A single cysteine lies at the edge of our site, just ahead of a glycine-rich loop that runs into a helix. It belongs to a bacterial protein, the lactose/cellobiose-specific IIB subunit of the phosphotransferase system, and we approach it with a helical minibinder of 93 residues. Every structure and binding effect we discuss is computed, and none has been measured.

Here is the target: MKKILVACGTGMATSTMISEKIKGILEEKGIDCVINQCILSEIASNASNVDLIVTSMRVDEEYNAPVLLGTAFLTGINEEEATEKLLEILS

And here is the starting binder: SRRRQVLNLMESAFEELEDMIENAESPRELHRELKAWREEMEDIRETVEENVKTPEDRLLLKLLEGFLDKLDKTIEEVEKLVEENGGGEGNHN

Predicted structure:
């Protein structure tokens, strides 16, 4: 069971689209996951015991888990590369 | 199709902006949320601009620019509301 935190700004549409895309990728690969969402300012308080943090924008802060920029899952640009990184981190 | 995905994304963003305006609890809260969203969407626009390759990428960039323009205008309107009224929020502890 992989625990993923998707952190976005205010837009529910962006967080939902990123979350749904990641869920679809992991289901196709047979990787069991739980995805939670939060706003960017709440990452630190929500990042305990997560395997990966996916953000909708570039962030400078360090957390107790790897951070992956999730823009590709939203826009479709460089999605193959982002998928490879996602799977590598969660392997 | 990729074009359909781009259009759906931006349609959802515009609809969500209208919903946020309609359902805001206060002008100050709306302002804070809009400013945070503006920062996020500008970073997305920059990322798209840096990686433009296809006509669909150019369409997305154009739609993002239009969304940011509307967002900026909305923020300006909310700022005027907060300043002009002092709002109920400005008068309670």
């Amino acid at each position: 069971m992989k625990k993923i935190l998707v952190a976005c700004g205010t837009g529910m549409a962006t967080s939902t689209m990123i979350s749904e895309k990641i869920k679809g990728i992991l289901e196709e690969k047979g990787i069991d996951c739980v995805i939670n969402q939060c706003i960017l300012s709440e990452i630190a308080s929500n990042a305990s015991n997560v395997d990966l943090i996916v953000t909708s924008m570039r962030v400078d802060e360090e957390y107790n888990a790897p951070v992956l920029l999730g823009t590709a899952f939203l826009t479709g640009i460089n999605e193959e590369e982002a998928t490879e990184k996602l799977l590598e981190i969660l392997s | 199709s990729r074009r359909r995905q781009v259009l759906n994304l931006m349609e959802s963003a515009f609809e969500e902006l209208e919903d946020m305006i309609e359902n805001a609890e206060s002008p100050r809260e709306l302002h804070r949320e809009l400013k945070a969203w503006r920062e996020e969407m500008e970073d997305i626009r920059e990322t798209v601009e840096e990686n433009v390759k296809t006509p669909e990428d150019r369409l997305l960039l154009k739609l993002l620019e239009g969304f940011l323009d509307k967002l900026d205008k909305t923020i300006e309107e909310v700022e005027k509301l907060v300043e002009e009224n002092g709002g109920g929020e400005g008068n309670h502890n």

The target's cysteine is Cys8, and its loop spans Gly9 to Met12. Alongside lie Ser56, Met57 and Arg58, and a largely nonpolar stretch formed by Met17, Leu74, Thr75 and Ile77. Each step makes substitutions in the best binder so far, the working design, and is compared with it.

We begin with L9F/D43S/V78A, which probably binds more loosely, by prediction, than the start. Phe9 keeps leucine's contacts with target Met17 and Leu74 and adds Ala13, while position 78 stays off the interface. Ser43 gives up aspartate's salt bridge and backbone hydrogen bond to target Arg58, and the binder's Glu46 and Glu50 lose their bridges to it too. That loss is a plausible cause, though not an isolated one. We keep the starting design.

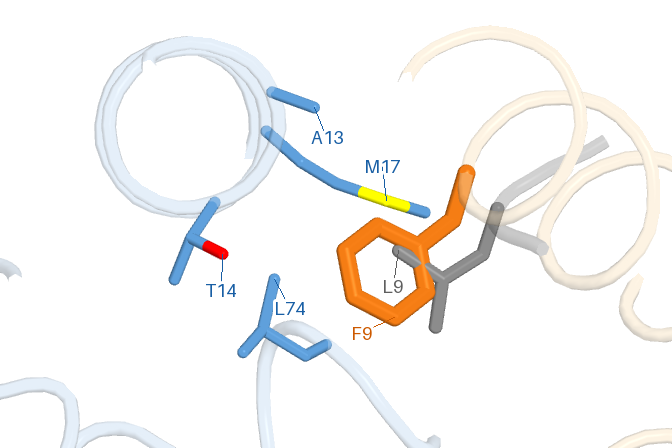
L9F beside target Ala13, Thr14, Met17 and Leu74, with the old side chain gray, the new one orange and the target's residues blue. The close-ups each come from a single predicted structure, whose polar contacts are dashed; the text counts only contacts that most of the models share.

R2K/T47V appears to improve predicted binding and becomes the working design. Lys2 lets go of target Thr75 and Gly76, which arginine touched. Valine at 47, threonine's shape without the hydroxyl, keeps target Thr71 and adds Arg58. A nonpolar group may suit the carbon stem of that arginine, but we cannot divide the credit.

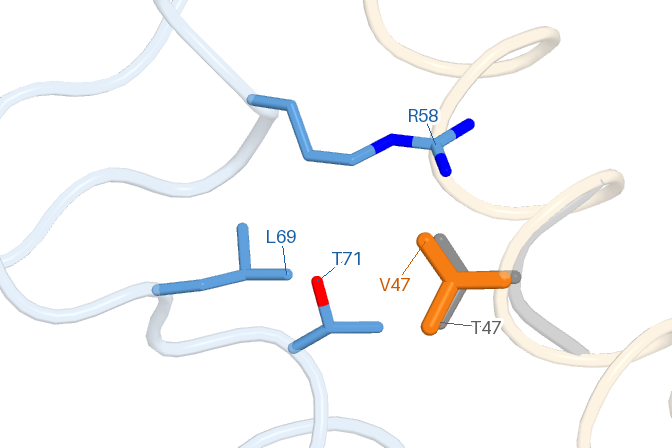
T47V with target Arg58, Leu69 and Thr71.

L9E/I44V weakens modelled binding and is set aside. Glu9 still meets target Met17 but loses Leu74, although Val44 now rests against Leu74, which isoleucine only grazed. The binder's Glu16 also loses its hydrogen bond to target Ala13. A carboxylate is probably unwelcome in so greasy a spot.

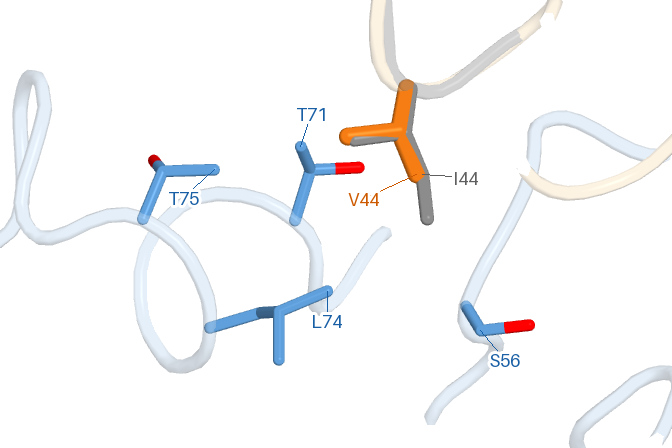
I44V near target Ser56, Thr71, Leu74 and Thr75.

With E40L/E50W, the prediction is much looser binding, so we carry neither forward. Glu40 was hydrogen-bonded to the target's Gly9 backbone, Thr14 and Ser56; leucine cannot make such bonds and simply leans on Thr10. Trp50 abandons the salt bridge to target Arg58, and the binder's Glu16 slips from Gly11 and Met12. Two polar attachments go together, and either could matter.

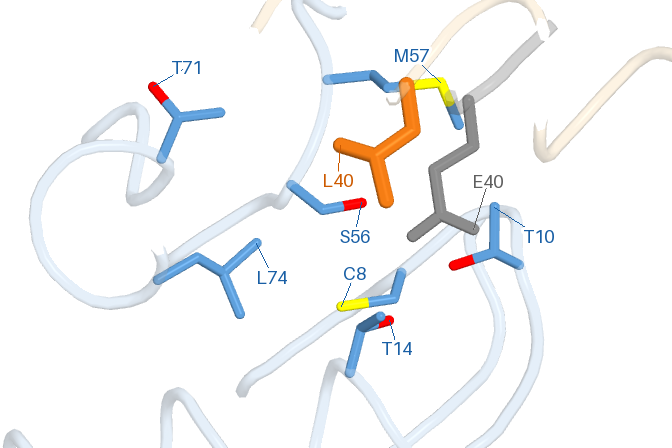
E40L among target Cys8, Thr10, Thr14, Ser56 and Met57.

Q5R appears to tighten the modelled complex, and we adopt it. Glutamine had no lasting contact here. The longer, charged arginine forms a salt bridge with target Glu79 and a hydrogen bond to the Phe73 backbone. These seem to outweigh the like charge of target Lys21 nearby.

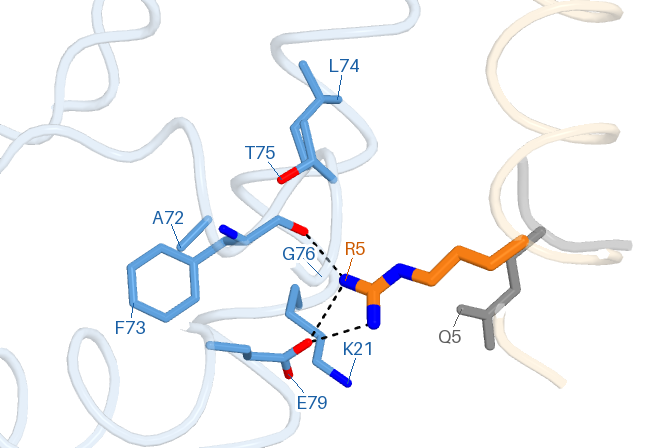
Q5R with target Lys21, Phe73, Leu74 and Glu79.

E16R/L60V weakens computed binding, and the working design stands. Glu16 lay against the target loop, hydrogen-bonded to the backbone of Met12 and Ala13, whereas arginine only brushes Thr10. Position 60 trades target Thr75 for Ile77. The lost hydrogen bonds are the likelier cause, though this pair cannot settle it.

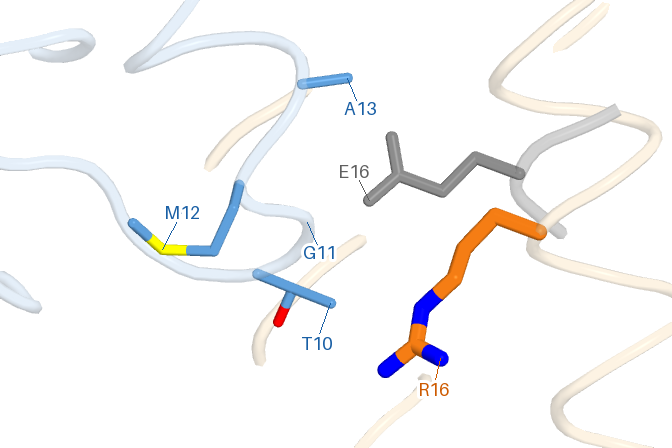
E16R at target Thr10, Gly11, Met12 and Ala13.

L9F on its own is probably a looser binder in the model, so leucine stays. The ring touches the same target residues, Met17 and Leu74, but the binder's Arg5 loses its hydrogen bond to Phe73. Extra bulk may disturb that neighbor in this setting.

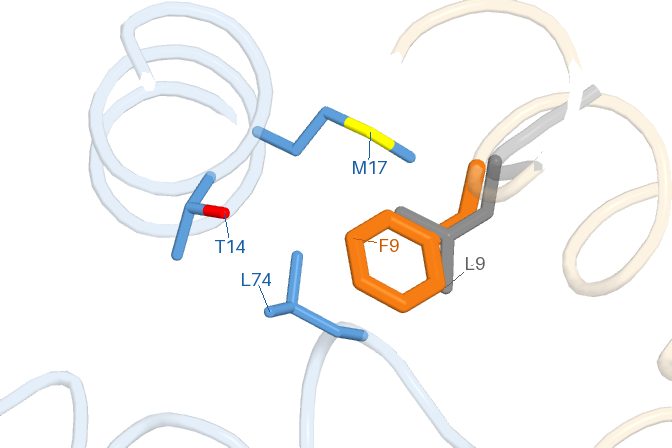
L9F against target Thr14, Met17 and Leu74.

L60V alone appears to have no effect on predicted binding, and is not kept. Valine holds on to target Thr75 and also touches Ile77, so this patch seems content with either aliphatic side chain.

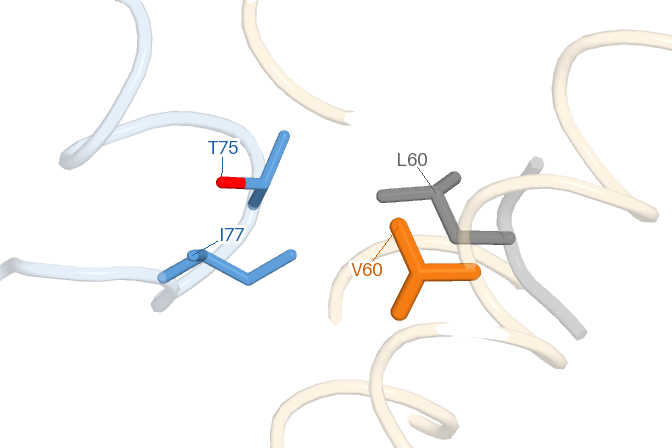
L60V beside target Thr75 and Ile77.

W37M/M41F strengthens predicted binding and gives us a new working design. Tryptophan covered target Thr10 and Gly11, and the slimmer methionine keeps only Thr10. Phe41 reaches target Thr14, where the old methionine had no steady partner. Moving the aromatic bulk one helical turn along may fit the surface better, even though the binder's Glu33 loses its hold on Thr10. We see only the joint effect.

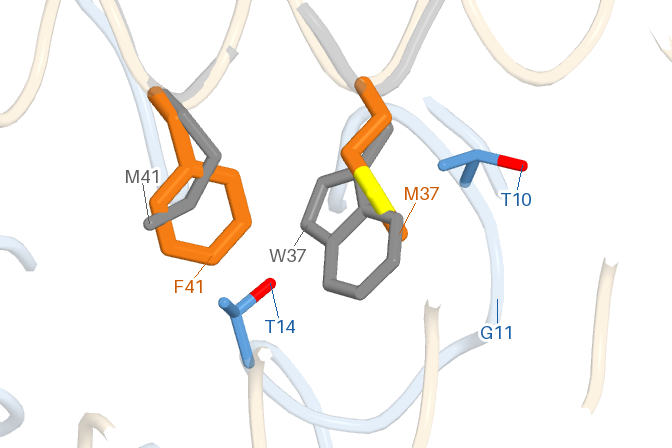
W37M/M41F with target Thr10, Gly11 and Thr14.

E39I/G86P is probably indistinguishable from the working design in predicted binding, and we leave it behind. Isoleucine lies on target Met57 just as glutamate did, which suggests that this contact needs no charge. Position 86 is away from the target either way.

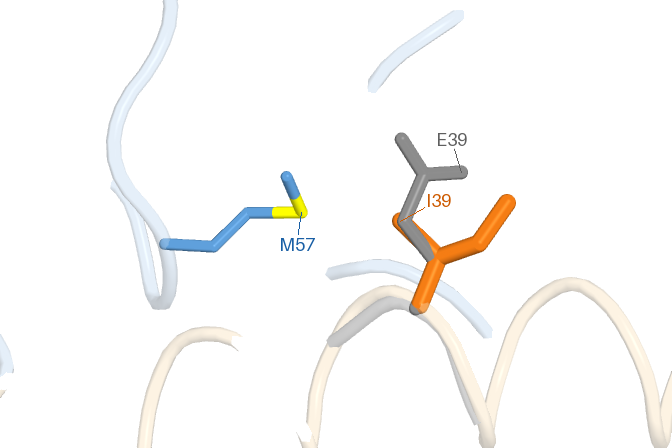
E39I against target Met57.

P27I/V48A/R58Y appears to impair modelled binding and is dropped. The binder's positions 27 and 58 make no steady target contact before or after. Ala48 hardly reaches target Ile77, which valine sat against, and the binder's Glu16 and Lys53 lose hydrogen bonds to target Met12 and Asn78. Thinner packing may contribute, as may changes within the binder's own fold.

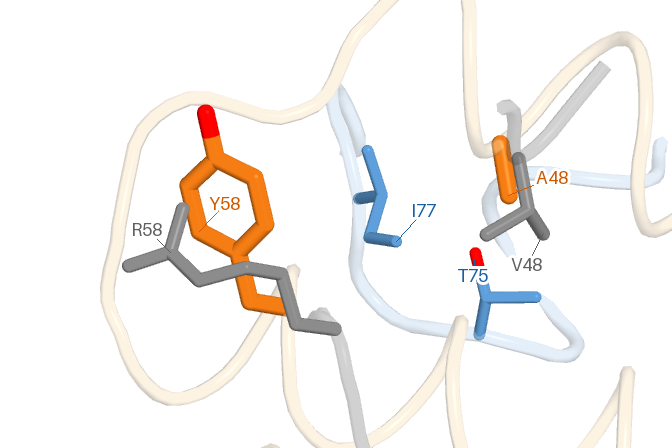
V48A/R58Y, shown with target Thr75 and Ile77.

E16R by itself greatly weakens predicted binding, so glutamate remains. The hydrogen bonds to target Met12 and Ala13 vanish, and the binder's Glu40, Phe41 and Val47 lose packing too. Backbone NH groups at the start of a helix make a natural seat for an anion. Arginine, a positively charged donor, presumably cannot use it.

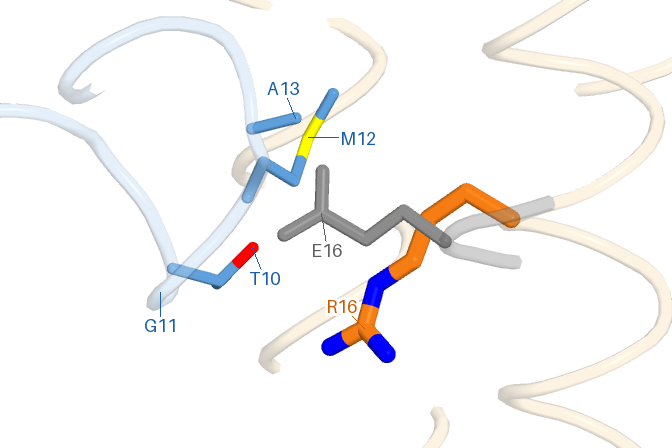
E16R facing target Thr10, Gly11, Met12 and Ala13.

R5Q/E16R also comes out far looser in the prediction and is discarded. Gln5 hydrogen-bonds to the backbone of target Phe73 and Leu74 but gives up the salt bridge to Glu79. Arg16 again only skims Thr10. Since E16R alone causes a large drop, we learn little about position 5.

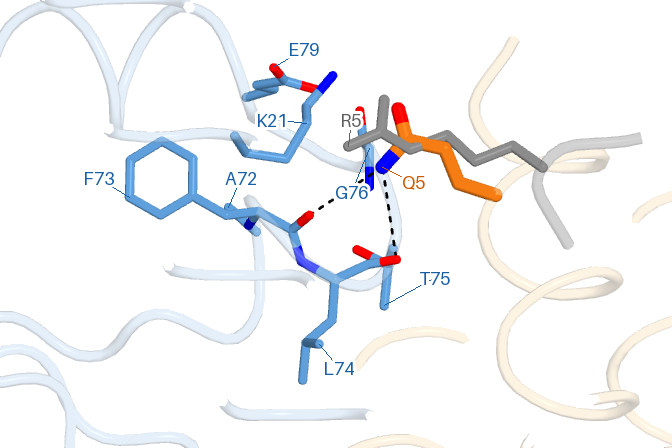
R5Q with target Lys21, Phe73, Leu74, Thr75 and Glu79.

R4M/L9F/L60V seems to leave computed binding where it was, and we do not adopt it. Position 4 stays clear of the target, Phe9 adds target Thr14 to Met17 and Leu74, and Val60 adds Ile77. The binder's Arg5 again loses its bond to Phe73, now with no net penalty. Phenylalanine's cost may depend on its surroundings, and the contacts do not tell us exactly how.

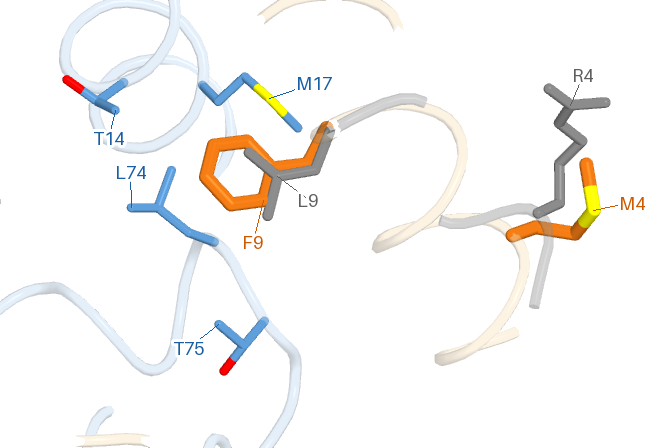
L9F/R4M, shown with target Thr14, Met17, Leu74 and Thr75.

E46Q/K53L weakens binding in the model, and the working design holds. Gln46 replaces a salt bridge to target Arg58 with a neutral hydrogen bond, and Leu53 loses lysine's hydrogen bond to target Asn78. Either loss could be responsible.

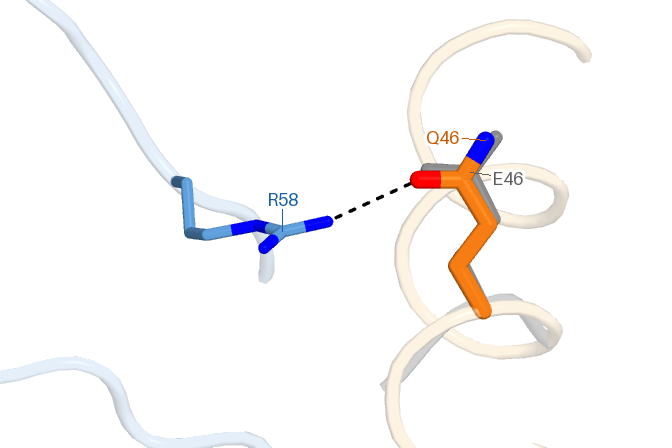
E46Q beside target Arg58.

L60V, now on the design carrying Met37 and Phe41, is probably no different in predicted affinity, so Leu60 stays. Valine again spans target Thr75 and Ile77. The binder's Lys53 loses its bond to Asn78 here as well, hinting that the charge at 46 mattered more in the previous step.

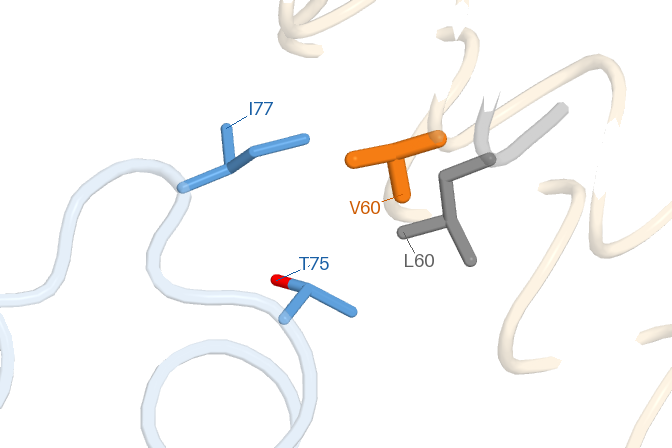
L60V with target Thr75 and Ile77.

D43Y/I44V appears to impair predicted binding severely and is not retained. Tyrosine spreads over target Met57, Arg58, Leu69 and Thr71, yet forfeits aspartate's salt bridge and backbone hydrogen bond to Arg58. The binder's Glu46 loses its bridge too, Val47 loses its packing, and Val44 only grazes target Leu74 and Thr75. As with serine at 43, removing the acid seems to unsettle its neighbors, although neither replacement comes alone.

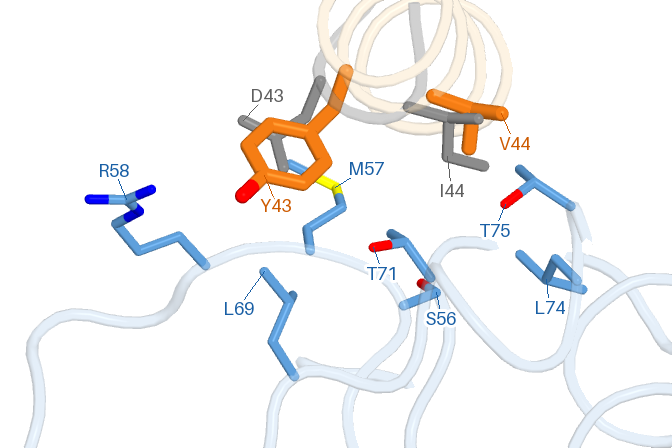
D43Y/I44V among target Ser56, Met57, Arg58, Leu69, Thr71 and Leu74.

A13T/A36I/L60V strengthens modelled binding, and we take all three. The binder's Thr13 just reaches the target's Ala13. Ile36 extends alanine's contact with target Thr10 to Gly9, and Val60 shifts from Thr75 to Ile77. Because L60V alone is neutral, the gain probably comes from the other two, perhaps from isoleucine covering more of the loop.

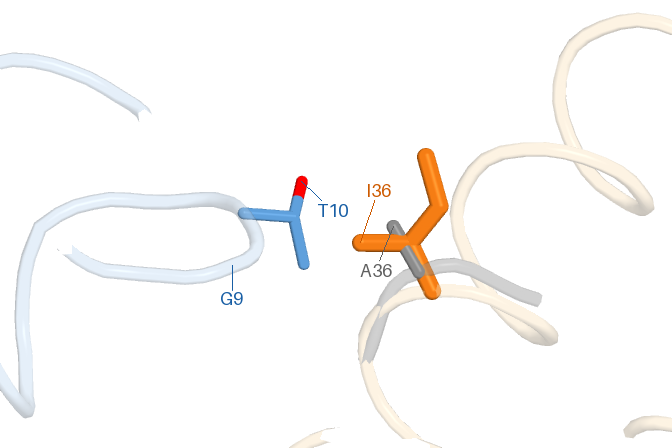
A36I against target Gly9 and Thr10.

That gives the best design of the run, R2K/Q5R/A13T/A36I/W37M/M41F/T47V/L60V, predicted to bind far better than the start and with a confidently modelled interface.

Its sequence is: SKRRRVLNLMESTFEELEDMIENAESPRELHRELKIMREEFEDIREVVEENVKTPEDRLVLKLLEGFLDKLDKTIEEVEKLVEENGGGEGNHN

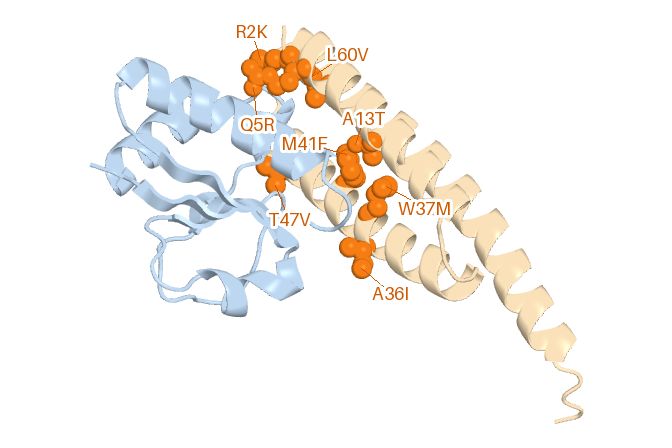
The final complex, with the target pale blue, the binder pale orange and the side chains that differ from the start as orange spheres.

So what does this target want? The predictions favor acids around its glycine-rich loop: binder Glu16 at the backbone of Met12 and Ala13, and Glu40 at Gly9, Thr14 and Ser56. They also favor the binder's Asp43, Glu46 and Glu50 gathered around target Arg58, and an arginine at binder position 5 reaching target Phe73 and Glu79. The evidence is most direct for positions 5 and 16, each changed on its own.

Around those polar contacts, the favored designs place nonpolar side chains: Leu9 on target Met17 and Leu74, Ile36 and Met37 on the loop, Phe41 on Thr14, Val47 beside Arg58 and Thr71, and Val48 on Ile77. Binder position 60 takes leucine or valine, and 39 seems tolerant. The predictions argue most clearly against arginine at 16 and, from combined substitutions, against removing the other acids at the loop and Arg58 or putting a charge at 9. Phenylalanine at 9 offers no predicted gain, and broader packing at 43 does not appear to replace the charge it removes.